# Side-chain changes in a minibinder against an HdeA/HdeB family protein

The target was an HdeA/HdeB family protein.

Target sequence: MKRIAIASALALVGAVSTAQAATWRFDDAAYVTCREAHAMQPQARIELANFLAEHSARRHGIVIPEDTRGGELGLLVRGGCTLAPDAYLFTVIDRAIIAQQDKLPKR

Starting binder: SEELRELINRFTNALEKYLRDNGAEEEVRQQVKNIAKFPEFPDEDREAAKAALLVILPELKEEVKNSNYDELKELVEEVRKALKAM

Backbone model:
Amino acid sequence: MKRIAIASALALVGAVSTAQAATWRFDDAAYVTCREAHAMQPQARIELANFLAEHSARRHGIVIPEDTRGGELGLLVRGGCTLAPDAYLFTVIDRAIIAQQDKLPKR
Amino acid sequence: SEELRELINRFTNALEKYLRDNGAEEEVRQQVKNIAKFPEFPDEDREAAKAALLVILPELKEEVKNSNYDELKELVEEVRKALKAM
Repeated sequence: MKRIAIASALALVGAVSTAQAATWRFDDAAYVTCREAHAMQPQARIELANFLAEHSARRHGIVIPEDTRGGELGLLVRGGCTLAPDAYLFTVIDRAIIAQQDKLPKR
Repeated sequence: SEELRELINRFTNALEKYLRDNGAEEEVRQQVKNIAKFPEFPDEDREAAKAALLVILPELKEEVKNSNYDELKELVEEVRKALKAM
């Protein structure tokens, strides 16, 4: 039977990661926590979030239209990071995309 | 409100107990306690957290529906209703 995915999404805690510059490798970006991302310059934070969201969208076979990034998806990401600042940002983004995937275009 | 604060506290305590009883790591349980700060979040943060909770609570309800955690099952629904009324 499948595990408790909801409890994990609520309070995922990862190792501290070091977020770096404008060019991202996924292996580095995936370990940035919500708290660390919030401390970044706003433009860098948006670029990191878009990079991670694109990776999640590709894994789930969906497209994230430009006009939805500031809407419900963005609200869910901000909310998840508010509830769980020590969670990896990628985990929060991935969960938000899963929650919205029925409303998003398929590839 | 004081009613919401007490409801959220009861919810997070029940959820933390459920997670502890079911083997959740301490780090996961500590983040659940951060939810208890929900009533004190600034308005903008509280609005975002509400949206995230409204996604999570139905999933948690499904997770615990066949369990013996009757207080948690009741509190999940009570919190969901309180958030929708905000």

All structures and effects on binding described here were computed predictions, not measurements.

## Candidate 1

Leu19→Ser and Gln31→Leu sharply decreased predicted affinity relative to the starting design, which remained the incumbent. Gln31, in helix 2, had rested against target Ala84 and Asp86, whereas Leu19, in helix 1, had no persistent partner on the target. The candidate could not be placed reliably, and neither change could be singled out.

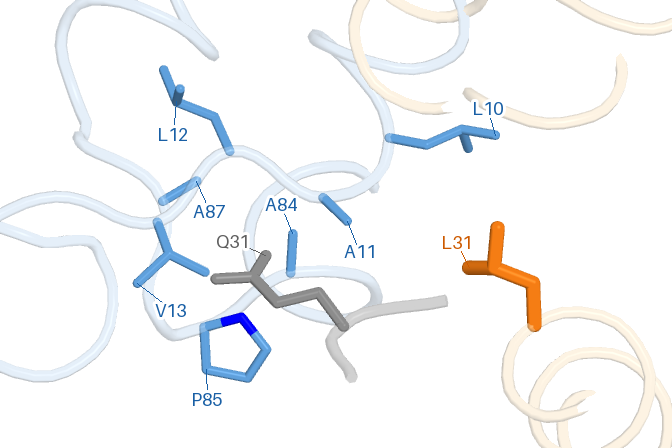
Gln31→Leu overlaid on the earlier pose, with the old side chain gray, the new one orange and target residues, including Leu10 and Ala84, blue. The close-ups each come from a single predicted structure, whose polar contacts are dashed; only those that persist from model to model count as bonds in the text.

## Candidate 2

Glu44→Gln left predicted affinity essentially unchanged. This helix 3 residue exchanged its salt bridge with target Arg78 for a hydrogen bond, suggesting that its charge was dispensable. Binder Asn34 also lost its hydrogen bonds to the target backbone. The change was not kept.

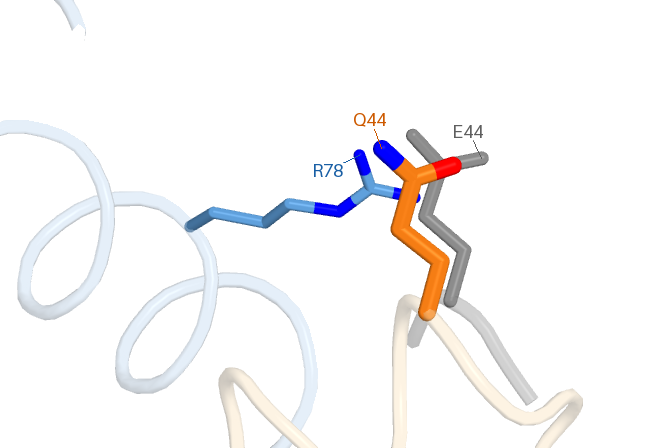
Glu44→Gln beside target Arg78.

## Candidate 3

Gln30→Arg gave a better predicted binder, which became the incumbent. Neither side chain at this helix 2 position engaged the target consistently, so the contacts did not explain the gain.

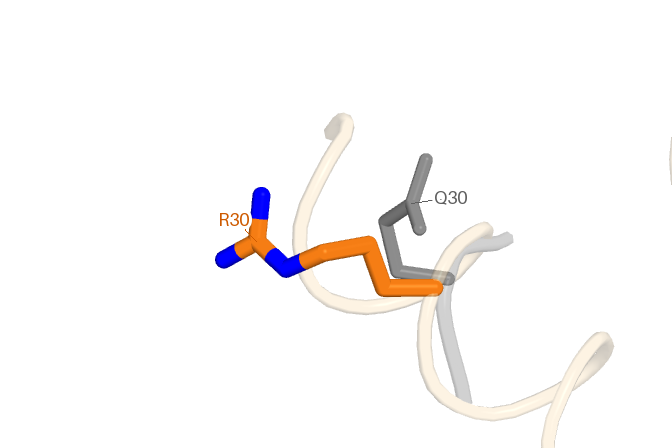
Gln30→Arg, with no target residue near enough to show.

## Candidate 4

Leu53→Ala made binding far less likely, by the model. Leu53, in helix 3, had leaned on target Leu83, and without it no dependable binding arrangement emerged. Alanine was probably too short to preserve that hydrophobic contact or the binder's own packing.

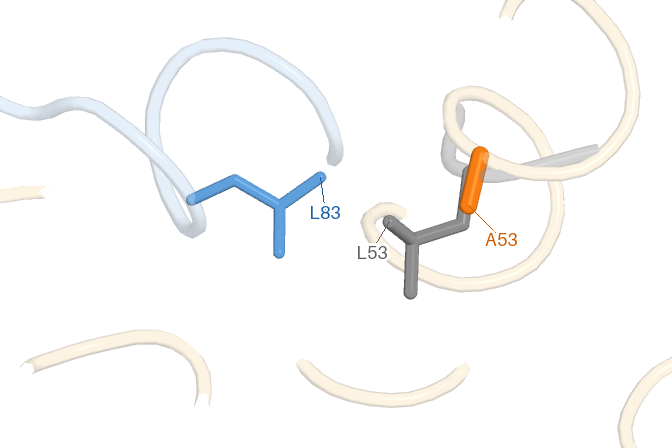
Leu53→Ala overlaid on the earlier pose, beside target Leu83.

## Candidate 5

With Val28→Pro, Phe41→Tyr and Ala52→Phe, the modelled interaction became stronger, and all three were carried forward. In helix 3, Ala52 had touched only target Gly79; phenylalanine also reached Leu76, Gly80, Leu83 and Arg95. Glycines leave room on a helix surface, which the ring plausibly filled. In the binder's loop, Tyr41 retained target Thr82 and added Leu83, while Pro28, in helix 2, made no lasting contact. Their separate contributions were unresolved.

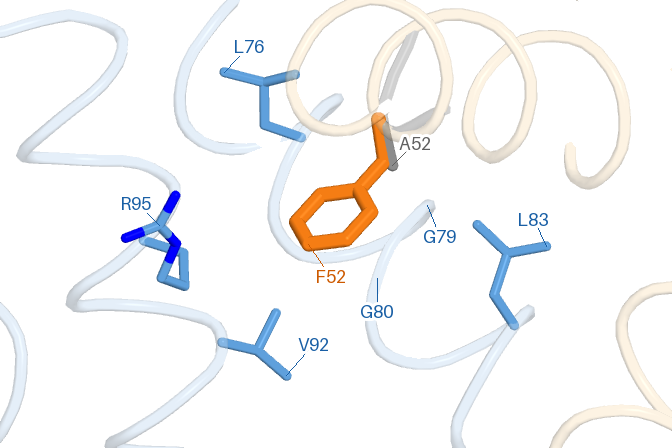
Ala52→Phe among target Leu76, Gly79, Gly80, Leu83 and Arg95.

## Candidate 6

Tyr41→Ile, Ala49→Gln and Leu53→Met produced a much poorer predicted binder. Ile41 lost the loop's hold on target Thr82 and Leu83. Gln49, in helix 3, hydrogen-bonded to Thr82 and, like Met53, still touched Leu83, but the binder shifted and its Phe52 parted from that leucine. Disturbed packing around Leu83 may have outweighed the new bond.

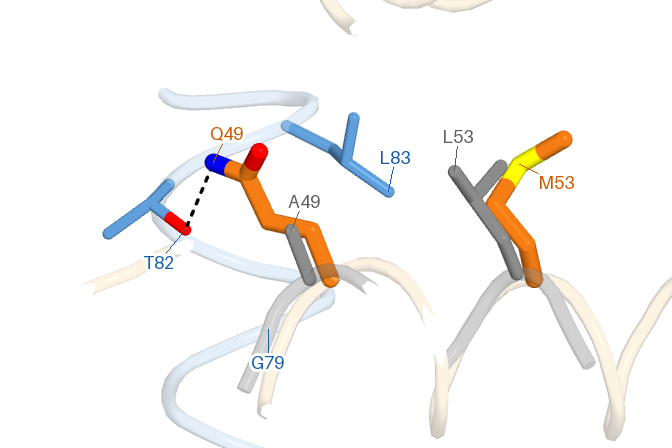
Ala49→Gln and Leu53→Met with target Gly79, Thr82 and Leu83.

## Candidate 7

After Glu44→Ile and Leu53→Arg, predicted affinity fell steeply, and no credible complex was obtained. The old side chains had met target Arg78 and Leu83, respectively. Since candidate 2 had tolerated losing the Glu44 charge, placing arginine at hydrophobic position 53 was the likelier cause.

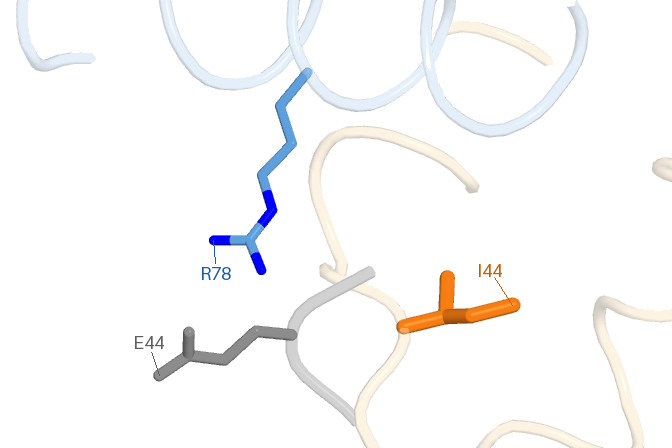
Glu44→Ile overlaid on the earlier pose, near target Arg78.

## Candidate 8

Arg30→Lys, Gln31→Lys and Tyr41→Met greatly weakened the modelled interaction. Position 30 lost a faint contact with target Asp86, and Lys31 gave up target Ala84 and Asp86, only grazing Leu83 and Ala87. Binder residues 35 and 41 both disengaged from target Leu83, suggesting poorer burial of that leucine.

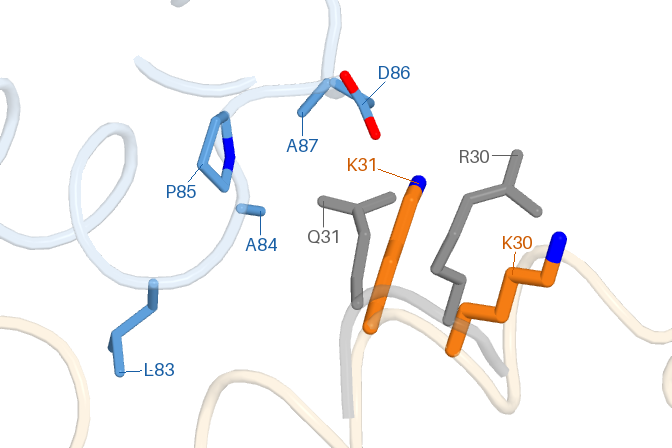
Gln31→Lys and Arg30→Lys beside target Leu83 through Ala87.

## Candidate 9

Glu44→Lys, Ala49→Leu and Phe52→Tyr yielded a comparable predicted binder, and the incumbent stood. Lys44 brought a like charge near target Arg78, and Tyr52 kept target Gly79, Gly80 and Leu83 but lost Leu76 and Arg95. Leu49 covered target Thr82 as well as Leu83, while neighbouring contacts rearranged. Gains and losses may have cancelled.

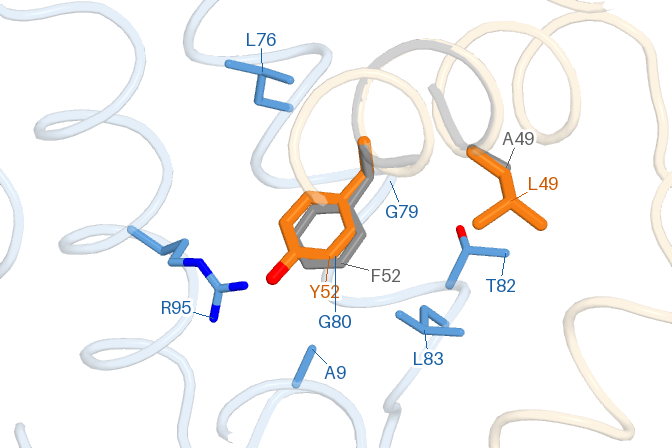
Phe52→Tyr and Ala49→Leu near target Gly79, Thr82 and Leu83, with the old binder overlaid on the new pose.

## Candidate 10

Gln31→Val and Glu47→Lys increased predicted affinity, and both entered the incumbent. In a shifted pose, Val31 kept target Ala84 and exchanged Asp86 for Leu10, a suitable nonpolar partner. Lys47, in helix 3, reached target Leu75, which glutamate had not. Binder Asn34 regained a hydrogen bond to the backbone of target Leu83, although binder Ile35 left that residue. Either change could have driven the gain.

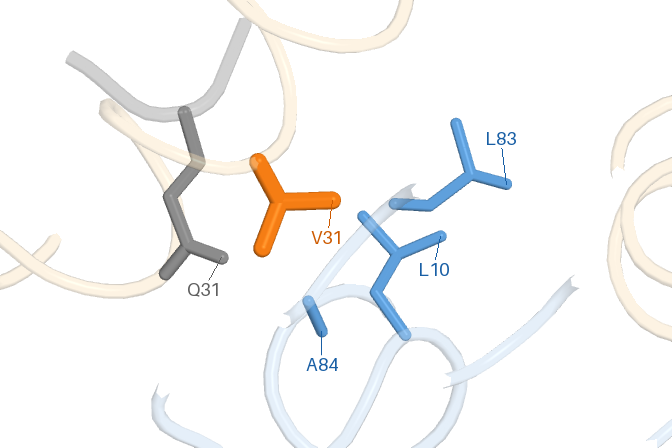
Gln31→Val near target Leu10, Leu83 and Ala84, with the old binder overlaid on the new pose.

## Candidate 11

Tyr18→Phe made no appreciable difference to predicted affinity and was not retained. Neither ring at this helix 1 position held a stable contact with the target, so the hydroxyl apparently mattered little.

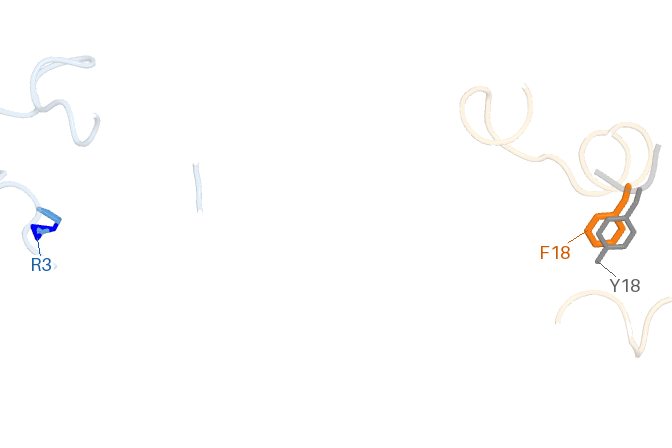
Tyr18→Phe with target Arg3.

## Candidate 12

With Ala49→Arg, the design was much less likely to bind, by the model. Alanine had sat against target Leu83; arginine merely brushed target Glu72, Leu76 and Gln100 in a different pose. Because leucine had been tolerated here in candidate 9, charge or length seemed more to blame than enlargement as such.

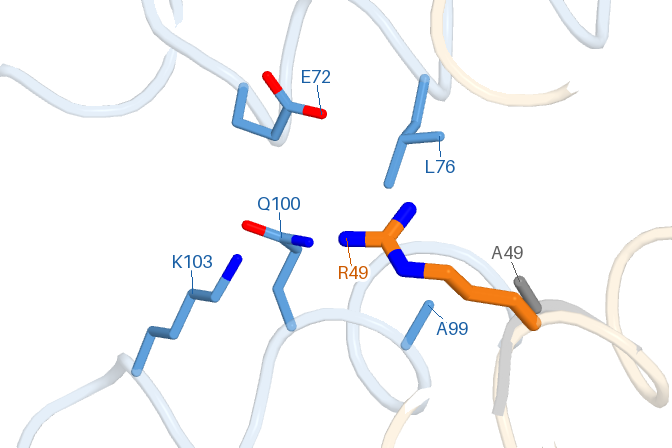
Ala49→Arg near target Glu72, Leu76 and Gln100, with the old binder overlaid on the new pose.

## Candidate 13

Glu27→His, Tyr41→Ser and Ala49→Ile decreased predicted affinity. His27, in helix 2, firmed up marginal contacts with target Ala84, Asp86 and Ala87, and Ile49 added target Thr82. However, Ser41 no longer engaged the target and binder Phe52 lost target Leu83, losses that perhaps dominated.

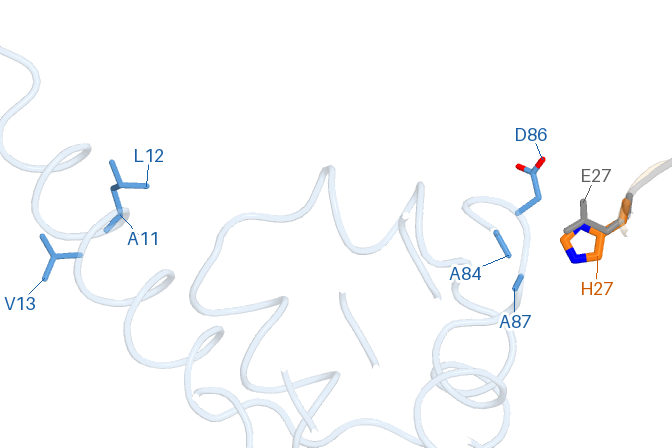
Glu27→His beside target Ala84, Asp86 and Ala87.

## Candidate 14

Combining Arg5→Gln, Val31→Tyr and Tyr41→Phe gave a poorer predicted binder. Position 5, in helix 1, lay outside the interface, and Phe41 preserved the loop's contacts. Suspicion therefore fell on bulky Tyr31, which traded target Leu10 for Ala87. Binder Lys47 also lost target Leu75.

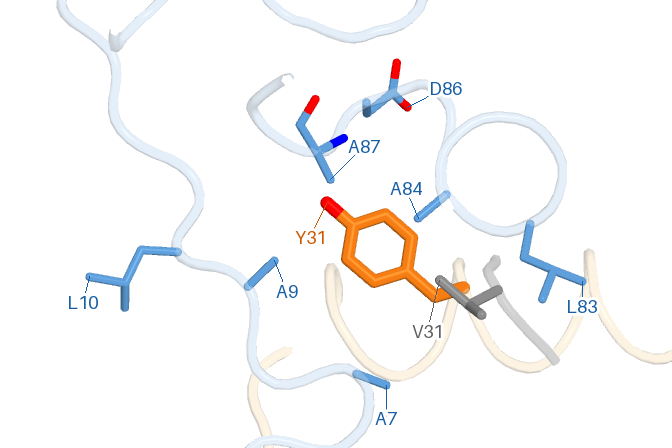
Val31→Tyr among target Leu10, Ala84 and Ala87.

## Candidate 15

Under Val31→Thr, Ala51→His and Glu59→Asn, the modelled interaction became far weaker. The binder shifted, and its Thr31 left target Leu10 and Ala84 for Leu83. In helix 3, His51 touched target Leu76 as well as Leu75, but Asn59 forfeited the salt bridge to target Arg95. Any of the three could have contributed.

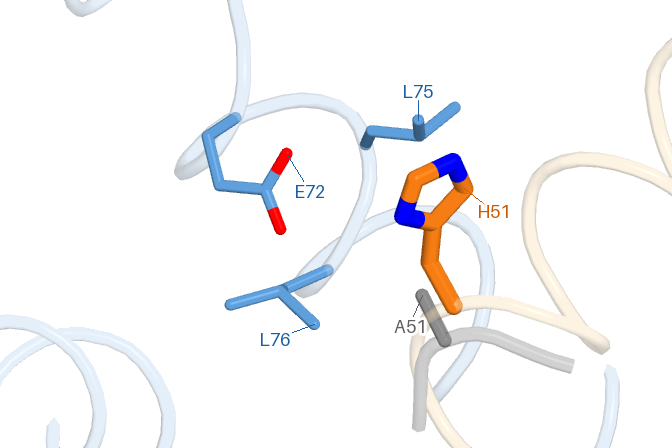
Ala51→His with target Glu72, Leu75 and Leu76.

## Candidate 16

Ala51→Tyr lowered predicted affinity. The ring kept alanine's contact with target Leu75 and reached Glu72, yet binder Lys47 lost its hold on Leu75. A large residue here probably crowded an already close fit.

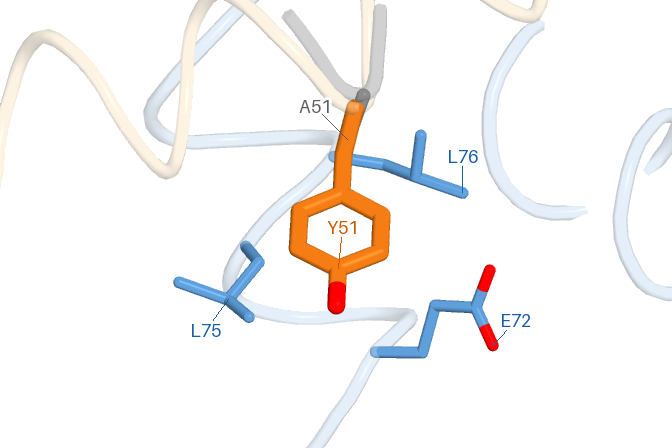
Ala51→Tyr with target Glu72, Leu75 and Leu76.

## Candidate 17

Ala48→Phe, Phe52→Glu and Val55→Phe, all in helix 3, made a far poorer predicted binder. Phe48 retained target Leu75 and Arg78, although binder Asp45 lost its salt bridge to the latter. Phe55 extended beyond target Ala99 to Leu76 and Arg95. Glu52 formed a salt bridge with target Arg95 but lost Leu10, and burying its charge against target Gly79, Gly80 and Leu83 was plausibly costly.

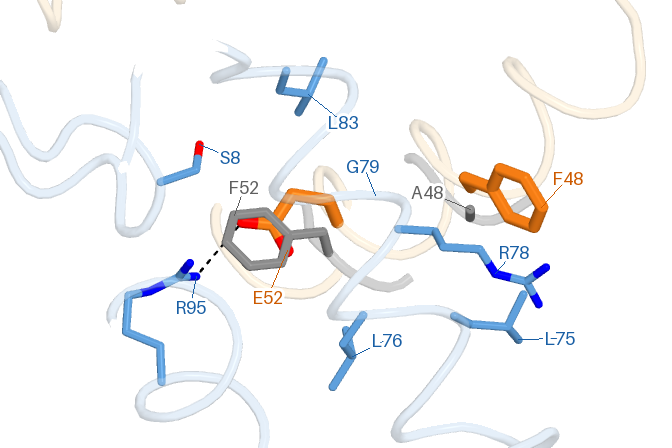
Phe52→Glu and Ala48→Phe among target Leu75, Arg78, Leu83 and Arg95.

## Candidate 18

Following Asp21→Thr, Val31→Leu and Asp45→Glu, predicted affinity dropped sharply. Val31 had contacted target Leu10 and Ala84, and Asp45, in helix 3, had paired with target Arg78; Asp21, in helix 1, had no regular target partner. The candidate's placement was too uncertain to reveal a cause.

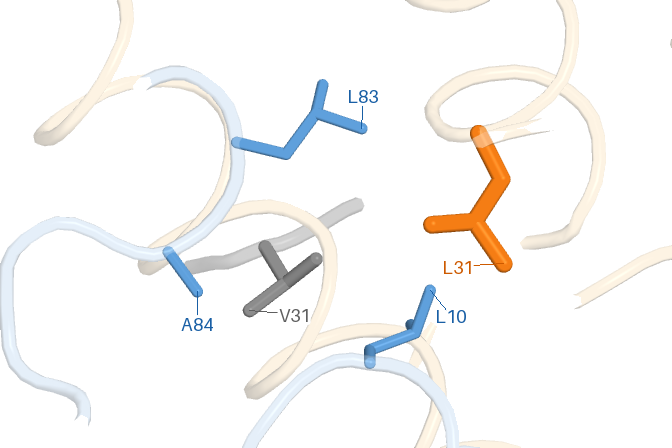
Val31→Leu overlaid on the earlier pose, near target Leu10, Leu83 and Ala84.

## The final design and the target's preferences

Candidate 10 was the best overall and a far better predicted binder than the start. It carried Val28→Pro, Gln30→Arg, Gln31→Val, Phe41→Tyr, Glu47→Lys and Ala52→Phe.

Final binder: SEELRELINRFTNALEKYLRDNGAEEEPRRVVKNIAKFPEYPDEDRKAAKAFLLVILPELKEEVKNSNYDELKELVEEVRKALKAM

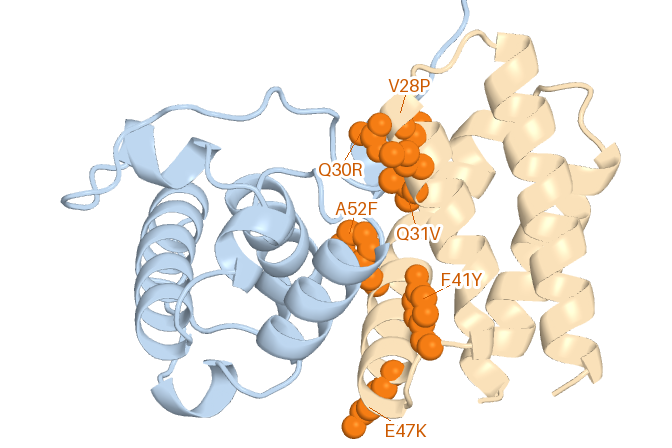
The final complex, with the target pale blue, the binder pale orange and side chains differing from the start as orange spheres.

The predictions favored a largely nonpolar enclosure of target Leu83 by binder Tyr41, Ala49, Phe52 and Leu53, with Phe52 also covering target Gly79 and Gly80. They pointed to aromatic rings at binder positions 41 and 52, leucine at 53, a nonpolar residue at 49, compact valine at 31 against target Leu10 and Ala84, and alanine at 51 against target Leu75. The evidence for positions 31, 41 and 52 came only from combined changes.

Around this core, the confidently modelled interface paired binder Arg30, Asp45 and Glu59 with target Asp86, Arg78 and Arg95, respectively, and binder Asn34 with the backbone of target Leu83. Of these, only Arg30 was tested alone, and its gain preceded the salt bridge. The predictions argued against charge at binder positions 49, 52 and 53, shortening Leu53, bulk at 31 or 51, and removing the ring at 41.